Target, an oxidoreductase from Exiguobacterium: MKTGFIAITGATSGIGYAIAQTFIQKGYRVLLLGRRIDRLASLASDDVLIRQVAATDRAALDASLAEATEAFGPVEAIINNAGRMLLGQIETQDPAEWDEMFDVNALGVLHGMQAVLPSMVKRKTGTIINISSIAGKKTFADHAAYVGTKFAVHAMSENVRGEVASHGVRVMTIAPGVVETELLGHTTSDAIKDGYNEWKQSIDGGLDPQVVADTVLFAFEQPQYVNIREIVLAPTKQLD

Starting design, a 68-residue minibinder: DESLAELLERLREALKAVKDRNPGDGEKAEEELTEVVKSYLKEYLSRRPDPKRRKNLQNIEVTVSIAS

Backbone model:
């Protein structure tokens, strides 16, 4: 019945936390990964493993997956949700912010996929779900580097899906529009944050993170032979 | 009044029916599956109990494929 576990990166807040709660409530065993794991303490149980792992730390990711495999059995899915959104104008933005976003948002997804694929390919089953954004499909002001990372996630996801489909492994991308999370809070420019928040208010706010979590669970629970390659969802009032 | 479990069972049956009527034609099956999944996902999300969650959601696009 429950064999194996679901790994979730960026589980400490926002969409990742909602996904974690949703899968736990559905009775799945989970490995929860993130930087600020104190927020996950109330979710601890015999079916939940919590590890402090940065998305960029491949050795720690591998070690955590090995621990969860020993405790729970094989990895059934990984949900690559860790992400940073550091908005800015290219002329003046700190290049260290670009490095961080590409490392976490793009390379972190590659590491997450590679870490689970040998097991999944050998077993001829498994699911990778990459949380992207509508910023992976179109551009937005002040988003140049962020958009680049999310376009990369979509492209890498589709290419890897083709590599592993013959082994019965699924690769899916969930691309939400604006969601009510702390993600914007990573951005350092107050002027950009204020403008973004004003725009968000003009459309009556973003999606509740639970909507994204429900969508992820829906996609995961379809029969293994059905690969929902991409789901794009956004608030009705969001024109773009 | 249909439960979420019953809705998901109907979806499972619909997915099987699409696959059965498109043997060996992945592209036709994918087009039909995309429309079925999109329809059921919209219904699934509309039935969530939190009115706040339902209030803001209507813009959904879906692309589906299957292993043959």
């Amino acid at each position: 019945m429950k064999t194996g576990f679901i790994a979730i990166t960026g589980a400490t807040s926002g969409i990742g936390y909602a996904i974690a709660q949703t899968f736990i409530q559905k009775g799945y065993r989970v490995l929860l990964l993130g930087r600020r794991i104190d927020r996950l303490a109330s979710l601890a149980s015999d079916d939940v493993l919590i590890r402090q792992v940065a998305a960029t730390d491949r050795a720690a990711l591998d070690a955590s997956l090995a621990e969860a495999t020993e405790a729970f059995g094989p990895v059934e899915a990984i949900i690559n949700n860790a992400g940073r959104m550091l908005l800015g104008q290219i002329e003046t933005q700190d290049p260290a912010e670009w490095d961080e976003m590409f490392d976490v948002n793009a390379l972190g997804v590659l590491h997450g996929m590679q870490a689970v694929l040998p097991s999944m390919v050998k077993r001829k089953t498994g699911t990778i779900i990459n949380i992207s954004s509508i910023a992976g499909k179109k551009t937005f002001a002040d988003h140049a580097a962020y958009v680049g990372t999310k376009f990369a996630v979509h492209a890498m996801s589709e290419n890897v899906r083709g590599e592993v489909a013959s082994h019965g492994v699924r690769v899916m991308t969930i691309a939400p529009g604006v969601v009510e999370t702390e993600l914007l809070g990573h951005t350092t420019s107050d002027a950009i944050k204020d403008g973004y928040n004003e725009w968000k208010q003009s459309i009556d706010g973003g999606l509740d993170p639970q909507v994204v979590a429900d969508t992820v669970l829906f996609a995961f629970e379809q029969p293994q032979y059905v690969n929902i390659r991409e789901i794009v969802l956004a608030p009705t009032k969001q024109l773009d | 009044d249909e439960s979420l479990a019953e809705l998901l069972e109907r979806l499972r049956e619909a997915l099987k029916a699409v696959k059965d009527r498109n043997p060996g034609d992945g592209e036709k099956a994918e087009e039909e599956l995309t429309e079925v999944v999109k329809s059921y996902l919209k219904e699934y999300l509309s039935r969530r109990p939190d009115p706040k969650r339902r209030k803001n959601l209507q813009n959904i696009e879906v692309t589906v494929s299957i292993a043959s």

The site comprises a target helix bearing V211, D214, T215 and F218, a strand running from V226 to P235, and the adjoining segments. The binder rests two helices against this surface, while its C-terminal strand pairs with the target strand through backbone hydrogen bonds. All structures and effects on binding described here come from computation, not experiment. Each mutant is made from, and compared with, the best design so far, called the incumbent.

## Mutant 1: S65V

Relative to the starting design, the binder carrying S65V shows a predicted loss of affinity. In the binder's strand, serine and valine both pair with the backbone of target N227 and lie against R229, so the local contacts do not explain the loss. Elsewhere, binder R53 and L57 lose touch with target Q210 and L233, respectively. The mutation is dropped.

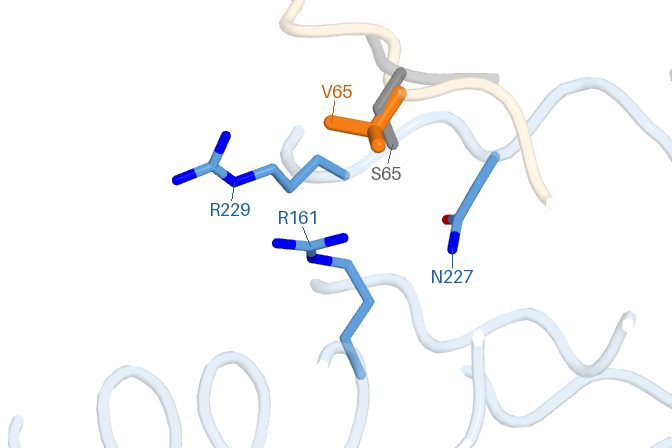
S65V near target R161, N227 and R229, with the old side chain gray, the new one orange and target residues blue. Each close-up shows one of several predicted models, with close polar atoms joined by dashes; the text counts only contacts that most of the models share.

## Mutant 2: Y40N

The Y40N mutation is predicted to compromise affinity and is not kept. In the binder's second helix, tyrosine only grazes target F218, whereas asparagine sits against it. However, binder N59 loses its backbone pairing with target A234, and binder V62 leaves target I231. The aromatic ring may therefore help support the binder's strand.

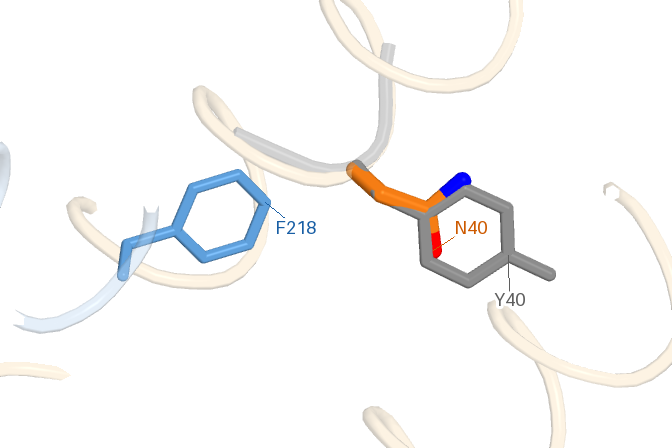
Y40N beside target F218.

## Mutant 3: L8A and N59D

With L8A and N59D, the modelled association deteriorates, and both are discarded. In the first helix, L8 rests on target F218, which alanine no longer reaches. In the strand, N59 pairs with the backbone of target A234, whereas aspartate only skims V232 through P235. Binder L41 and V62 also lose contacts. Either reduced hydrophobic burial or a loosened strand could be responsible.

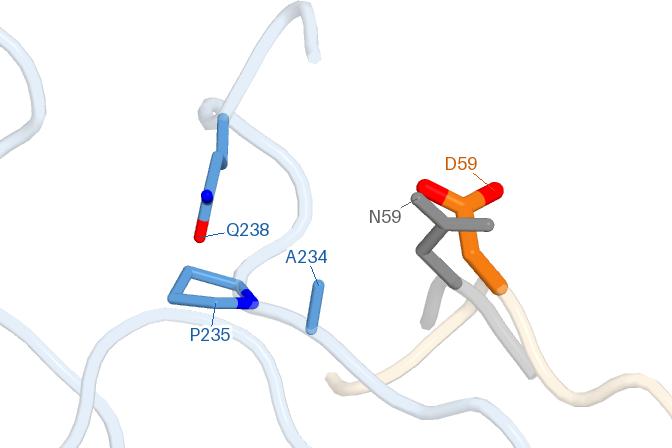
N59D near target A234, P235 and Q238.

## Mutant 4: K16R

The K16R mutant should, by prediction, bind about as avidly as the incumbent. Both long, positive side chains merely brush target Y225 from the first helix, which probably makes them interchangeable. Binder I66 loses its contact with Y225 at no evident cost. K16 stays.

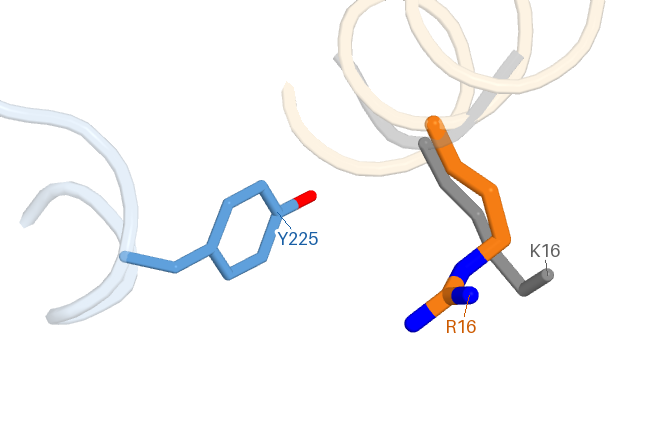
K16R beside target Y225.

## Mutant 5: L57N and Q58I

Together, L57N and Q58I seem to enhance predicted affinity. At the end of the loop leading into the strand, L57 lies against target L233; asparagine instead hydrogen-bonds to T236, taking over a backbone pairing from binder N56, which now bonds to the backbone of target G206. Isoleucine at 58 keeps the backbone hydrogen bond to T236 but trades glutamine's packing there for target V211, a good hydrophobic match.

The rearrangement plausibly gives polar and nonpolar groups more suitable partners, although neither mutation can be credited alone. This mutant becomes the incumbent.

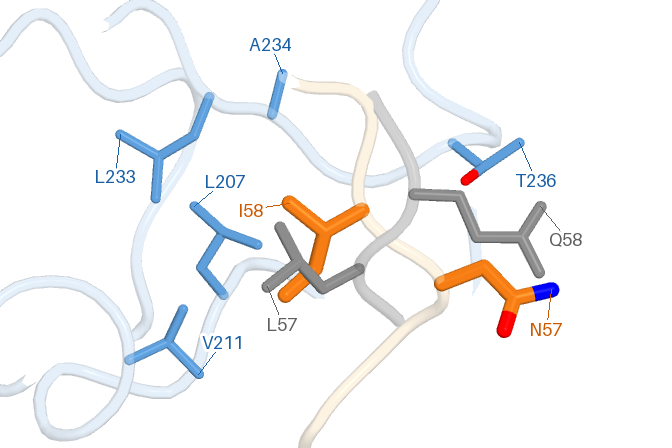
L57N and Q58I among target L207, V211, L233, A234 and T236.

## Mutant 6: Y44E

For Y44E, predicted binding is far lower. Y44, in the second helix, covers target D214 and F218. The mutant cannot be placed reliably on the target, so its contacts are unknown. Glutamate removes an aromatic partner for F218 and would put negative charge beside D214, and both effects may contribute. The mutation is rejected.

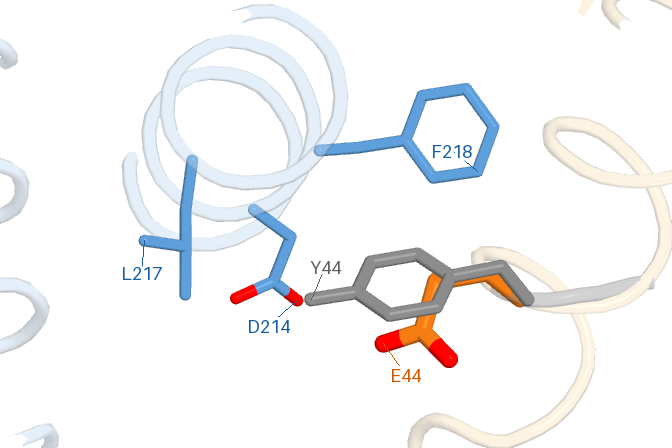
Y44E with target D214, L217 and F218.

## Mutant 7: P49Q

Compared with the incumbent, the binder carrying P49Q shows a predicted gain in affinity. Neither residue at this loop position makes lasting contact with the target, so the effect appears indirect. Binder D50 is no longer close to the like-charged target D208, binder R53 forms a salt bridge with D208, and binder N59 reaches target L239. Removing the rigid proline may let the loop settle more favorably. P49Q is carried forward.

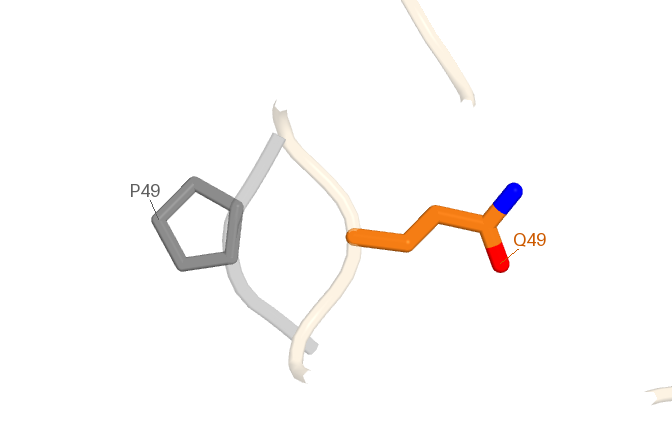
P49Q, with the old binder laid onto the new pose and no target residue close enough to be drawn.

## Mutant 8: T63Y

The T63Y mutation leaves computed affinity essentially unchanged. Both residues pair with the backbone of target R229 and E230. Tyrosine adds packing and a hydrogen bond with R229, but binder E30 loses its salt bridge to that arginine, and binder N59 leaves target L239. The gains and losses may cancel. T63 stays.

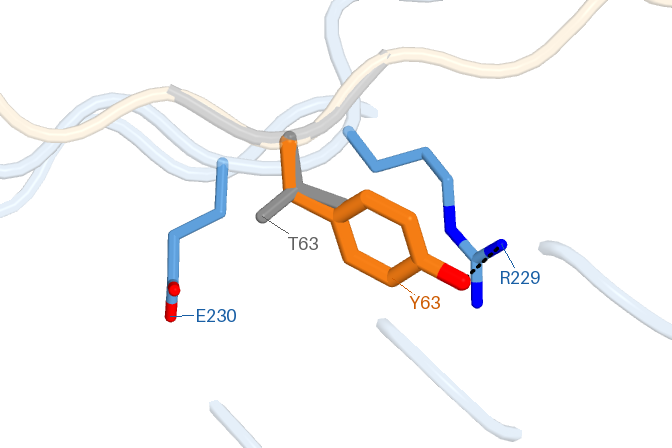
T63Y beside target R229 and E230.

## Mutant 9: L15W

With L15W, the predicted association seems to weaken. From the first helix, leucine contacts target P223 and V226, while tryptophan keeps only V226. Binder I58 gains target L233, but binder E30, N59 and V64 lose their contacts with R229, L239 and I228, respectively. The bulky ring probably fits poorly and disturbs the wider interface. L15 is retained.

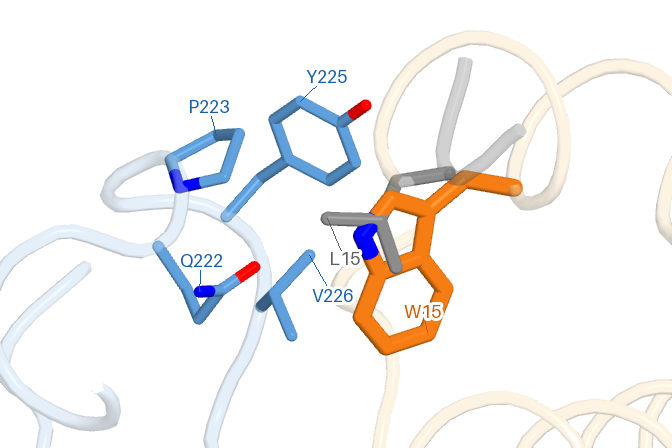
L15W near target Q222, P223, Y225 and V226.

## Mutant 10: E61R

The E61R mutant is expected to bind much as the incumbent does. This strand position keeps its backbone pairing with target V232, and arginine adds some packing there. Tolerance of a charge reversal suggests that the backbone does most of the work. The mutation is not adopted.

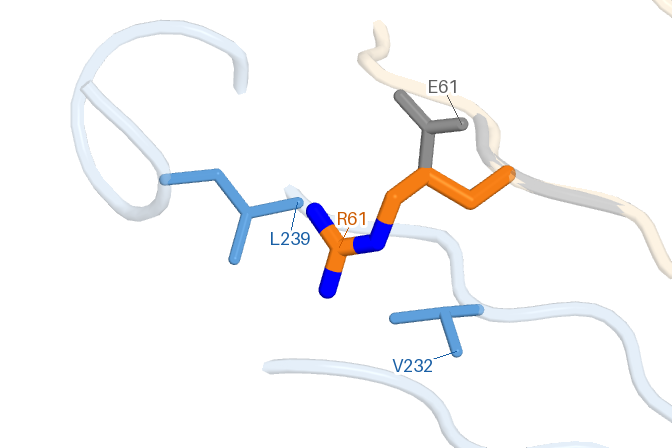
E61R near target V232 and L239.

## Mutant 11: R53K

R53K seems to leave predicted affinity intact. Arginine in the binder's loop forms a salt bridge with target D208, whereas lysine makes only glancing contact. The bridge thus appears dispensable, at least while a positive charge remains nearby, and is unlikely to account alone for the gain with P49Q. R53 stays.

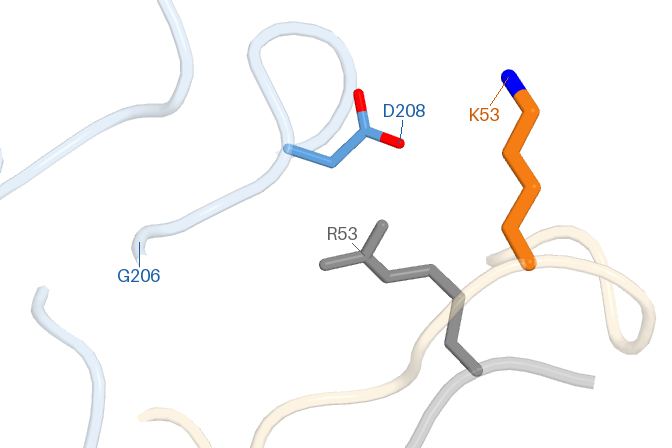
R53K near target G206 and D208.

## Mutant 12: A67M

For A67M, computed binding is higher. Just beyond the binder's strand, alanine lies against target Y225 and pairs with its backbone. Methionine preserves both interactions and extends to target A165, G168, V169, R170 and N227. Its flexible, nonpolar side chain probably buries a patch that alanine is too short to cover. This mutant is the new incumbent.

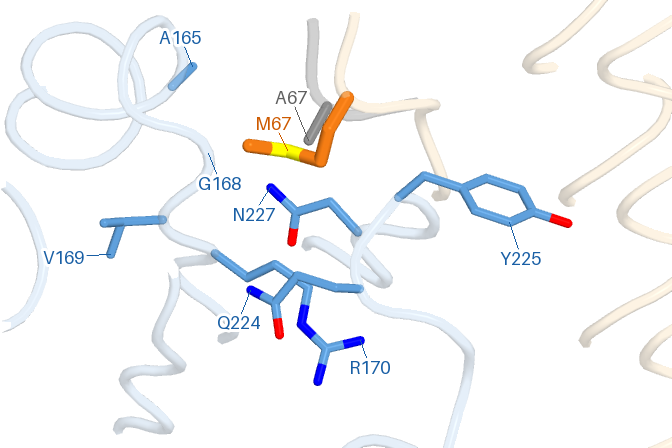
A67M among target A165, G168, V169, R170, Q224, Y225 and N227.

## Mutant 13: E61R with M67 in place

Compared with the new incumbent, the binder carrying E61R shows no appreciable change in predicted affinity. As before, arginine keeps the backbone pairing with target V232 and adds side-chain contact, reinforcing the inference that charge matters little here. E61 remains.

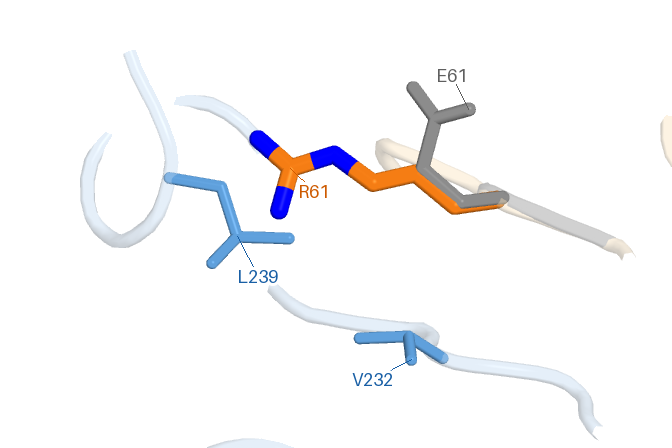
E61R with target V232 and L239.

## Mutant 14: L11A

The L11A mutation lowers modelled affinity and is dropped. Leucine in the first helix presses against target F218, while alanine loses that contact and only brushes Q222. Binder Y40 now meets F218 and binder R12 meets target P223, but these contacts apparently cannot replace the hydrophobic cover that leucine provides.

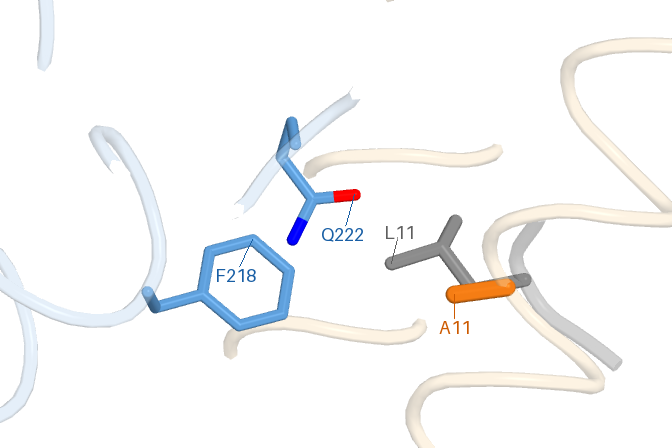
L11A near target F218 and Q222.

## Mutant 15: M67G

With M67G, the computed association deteriorates. Glycine keeps the backbone pairing with target Y225 but gives up all of methionine's packing, and contacts shift around binder K16, N56, I58 and I66. Since both alanine and glycine fare worse than methionine, side-chain burial is the likely source of its advantage. M67 is kept.

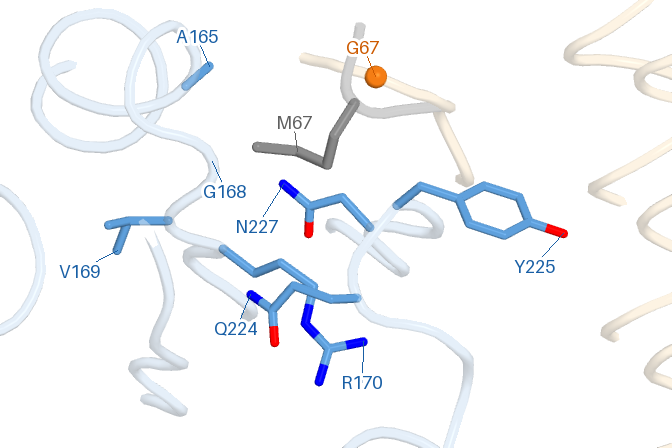
M67G among target A165, G168, V169, R170, Q224, Y225 and N227.

## Mutant 16: K19Y and S65G

The mutant combining K19Y and S65G is predicted to bind about as well as the incumbent. In the first helix, tyrosine rests on target Y225 as lysine does. Glycine keeps the backbone pairing with target N227 but loses serine's hydrogen bond and packing with R229. Unless the mutations offset each other, the hydroxyl is dispensable, and the earlier S65V loss may reflect valine's branched bulk. Neither mutation is adopted.

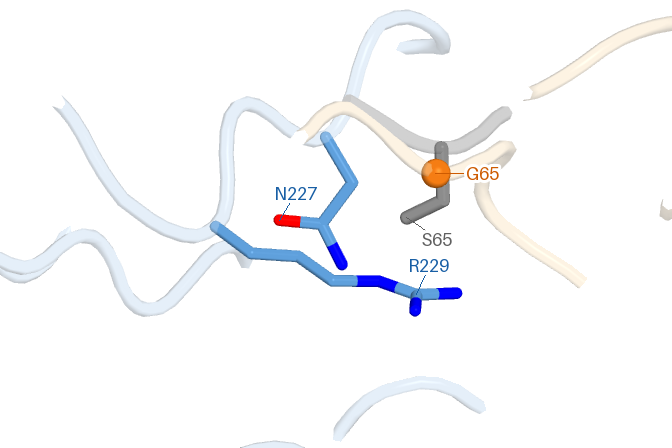
S65G beside target N227 and R229.

## Mutant 17: L8M and N56L

L8M and N56L together seem to preserve predicted affinity. Methionine maintains leucine's contact with target F218. In the loop, N56 has no persistent partner, while leucine reaches target L207 and P235. The added contact brings no net benefit, although opposing effects cannot be excluded. The incumbent stands.

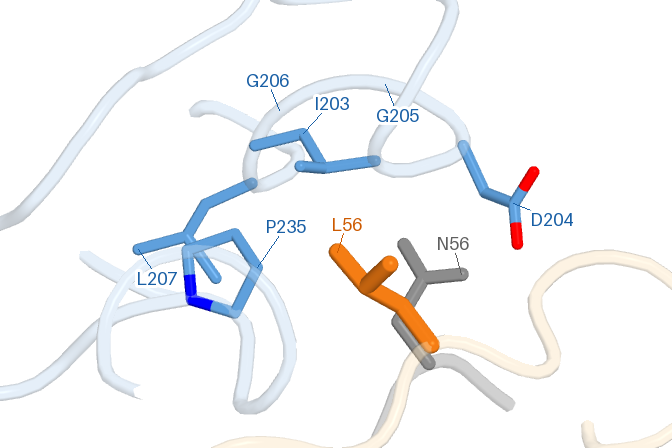
N56L near target I203, D204, G205, G206, L207 and P235.

## Final design

The best design carries P49Q, L57N, Q58I and A67M. It is predicted to bind far better than the starting design, with a confidently modelled interface.

Final sequence: DESLAELLERLREALKAVKDRNPGDGEKAEEELTEVVKSYLKEYLSRRQDPKRRKNNINIEVTVSIMS

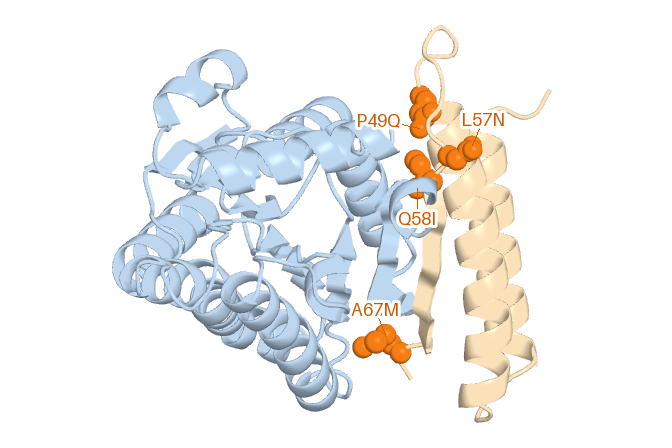
The whole final complex, with the target pale blue, the binder pale orange and side chains that differ from the start as orange spheres.

## What the predictions favor

The predictions favor hydrophobic cover for target F218, supplied by binder L8, L11, L41 and Y44. Position 11 prefers leucine to alanine, and position 44 strongly prefers tyrosine to glutamate, probably in part because target D214 is adjacent. Binder R48 offers D214 a complementary charge, although it is never varied. Tyrosine at 40 is preferable to asparagine, and leucine at 15 to the bulkier tryptophan.

They also favor unbroken backbone pairing from binder N57 to M67, along target T236 to Y225. Side chains at 61 and 63 tolerate the substitutions tried, whereas valine at 65 is best avoided. At one end of the strand, the preferred combination is a polar N57 at target T236 and a hydrophobic I58 against L207 and V211. At the other, position 67 benefits from a long, nonpolar side chain reaching the patch around target A165, V169 and R170, which small residues leave uncovered.

Finally, the models favor glutamine over proline at 49, apparently through a loop arrangement that keeps binder D50 away from target D208, while either arginine or lysine serves at 53.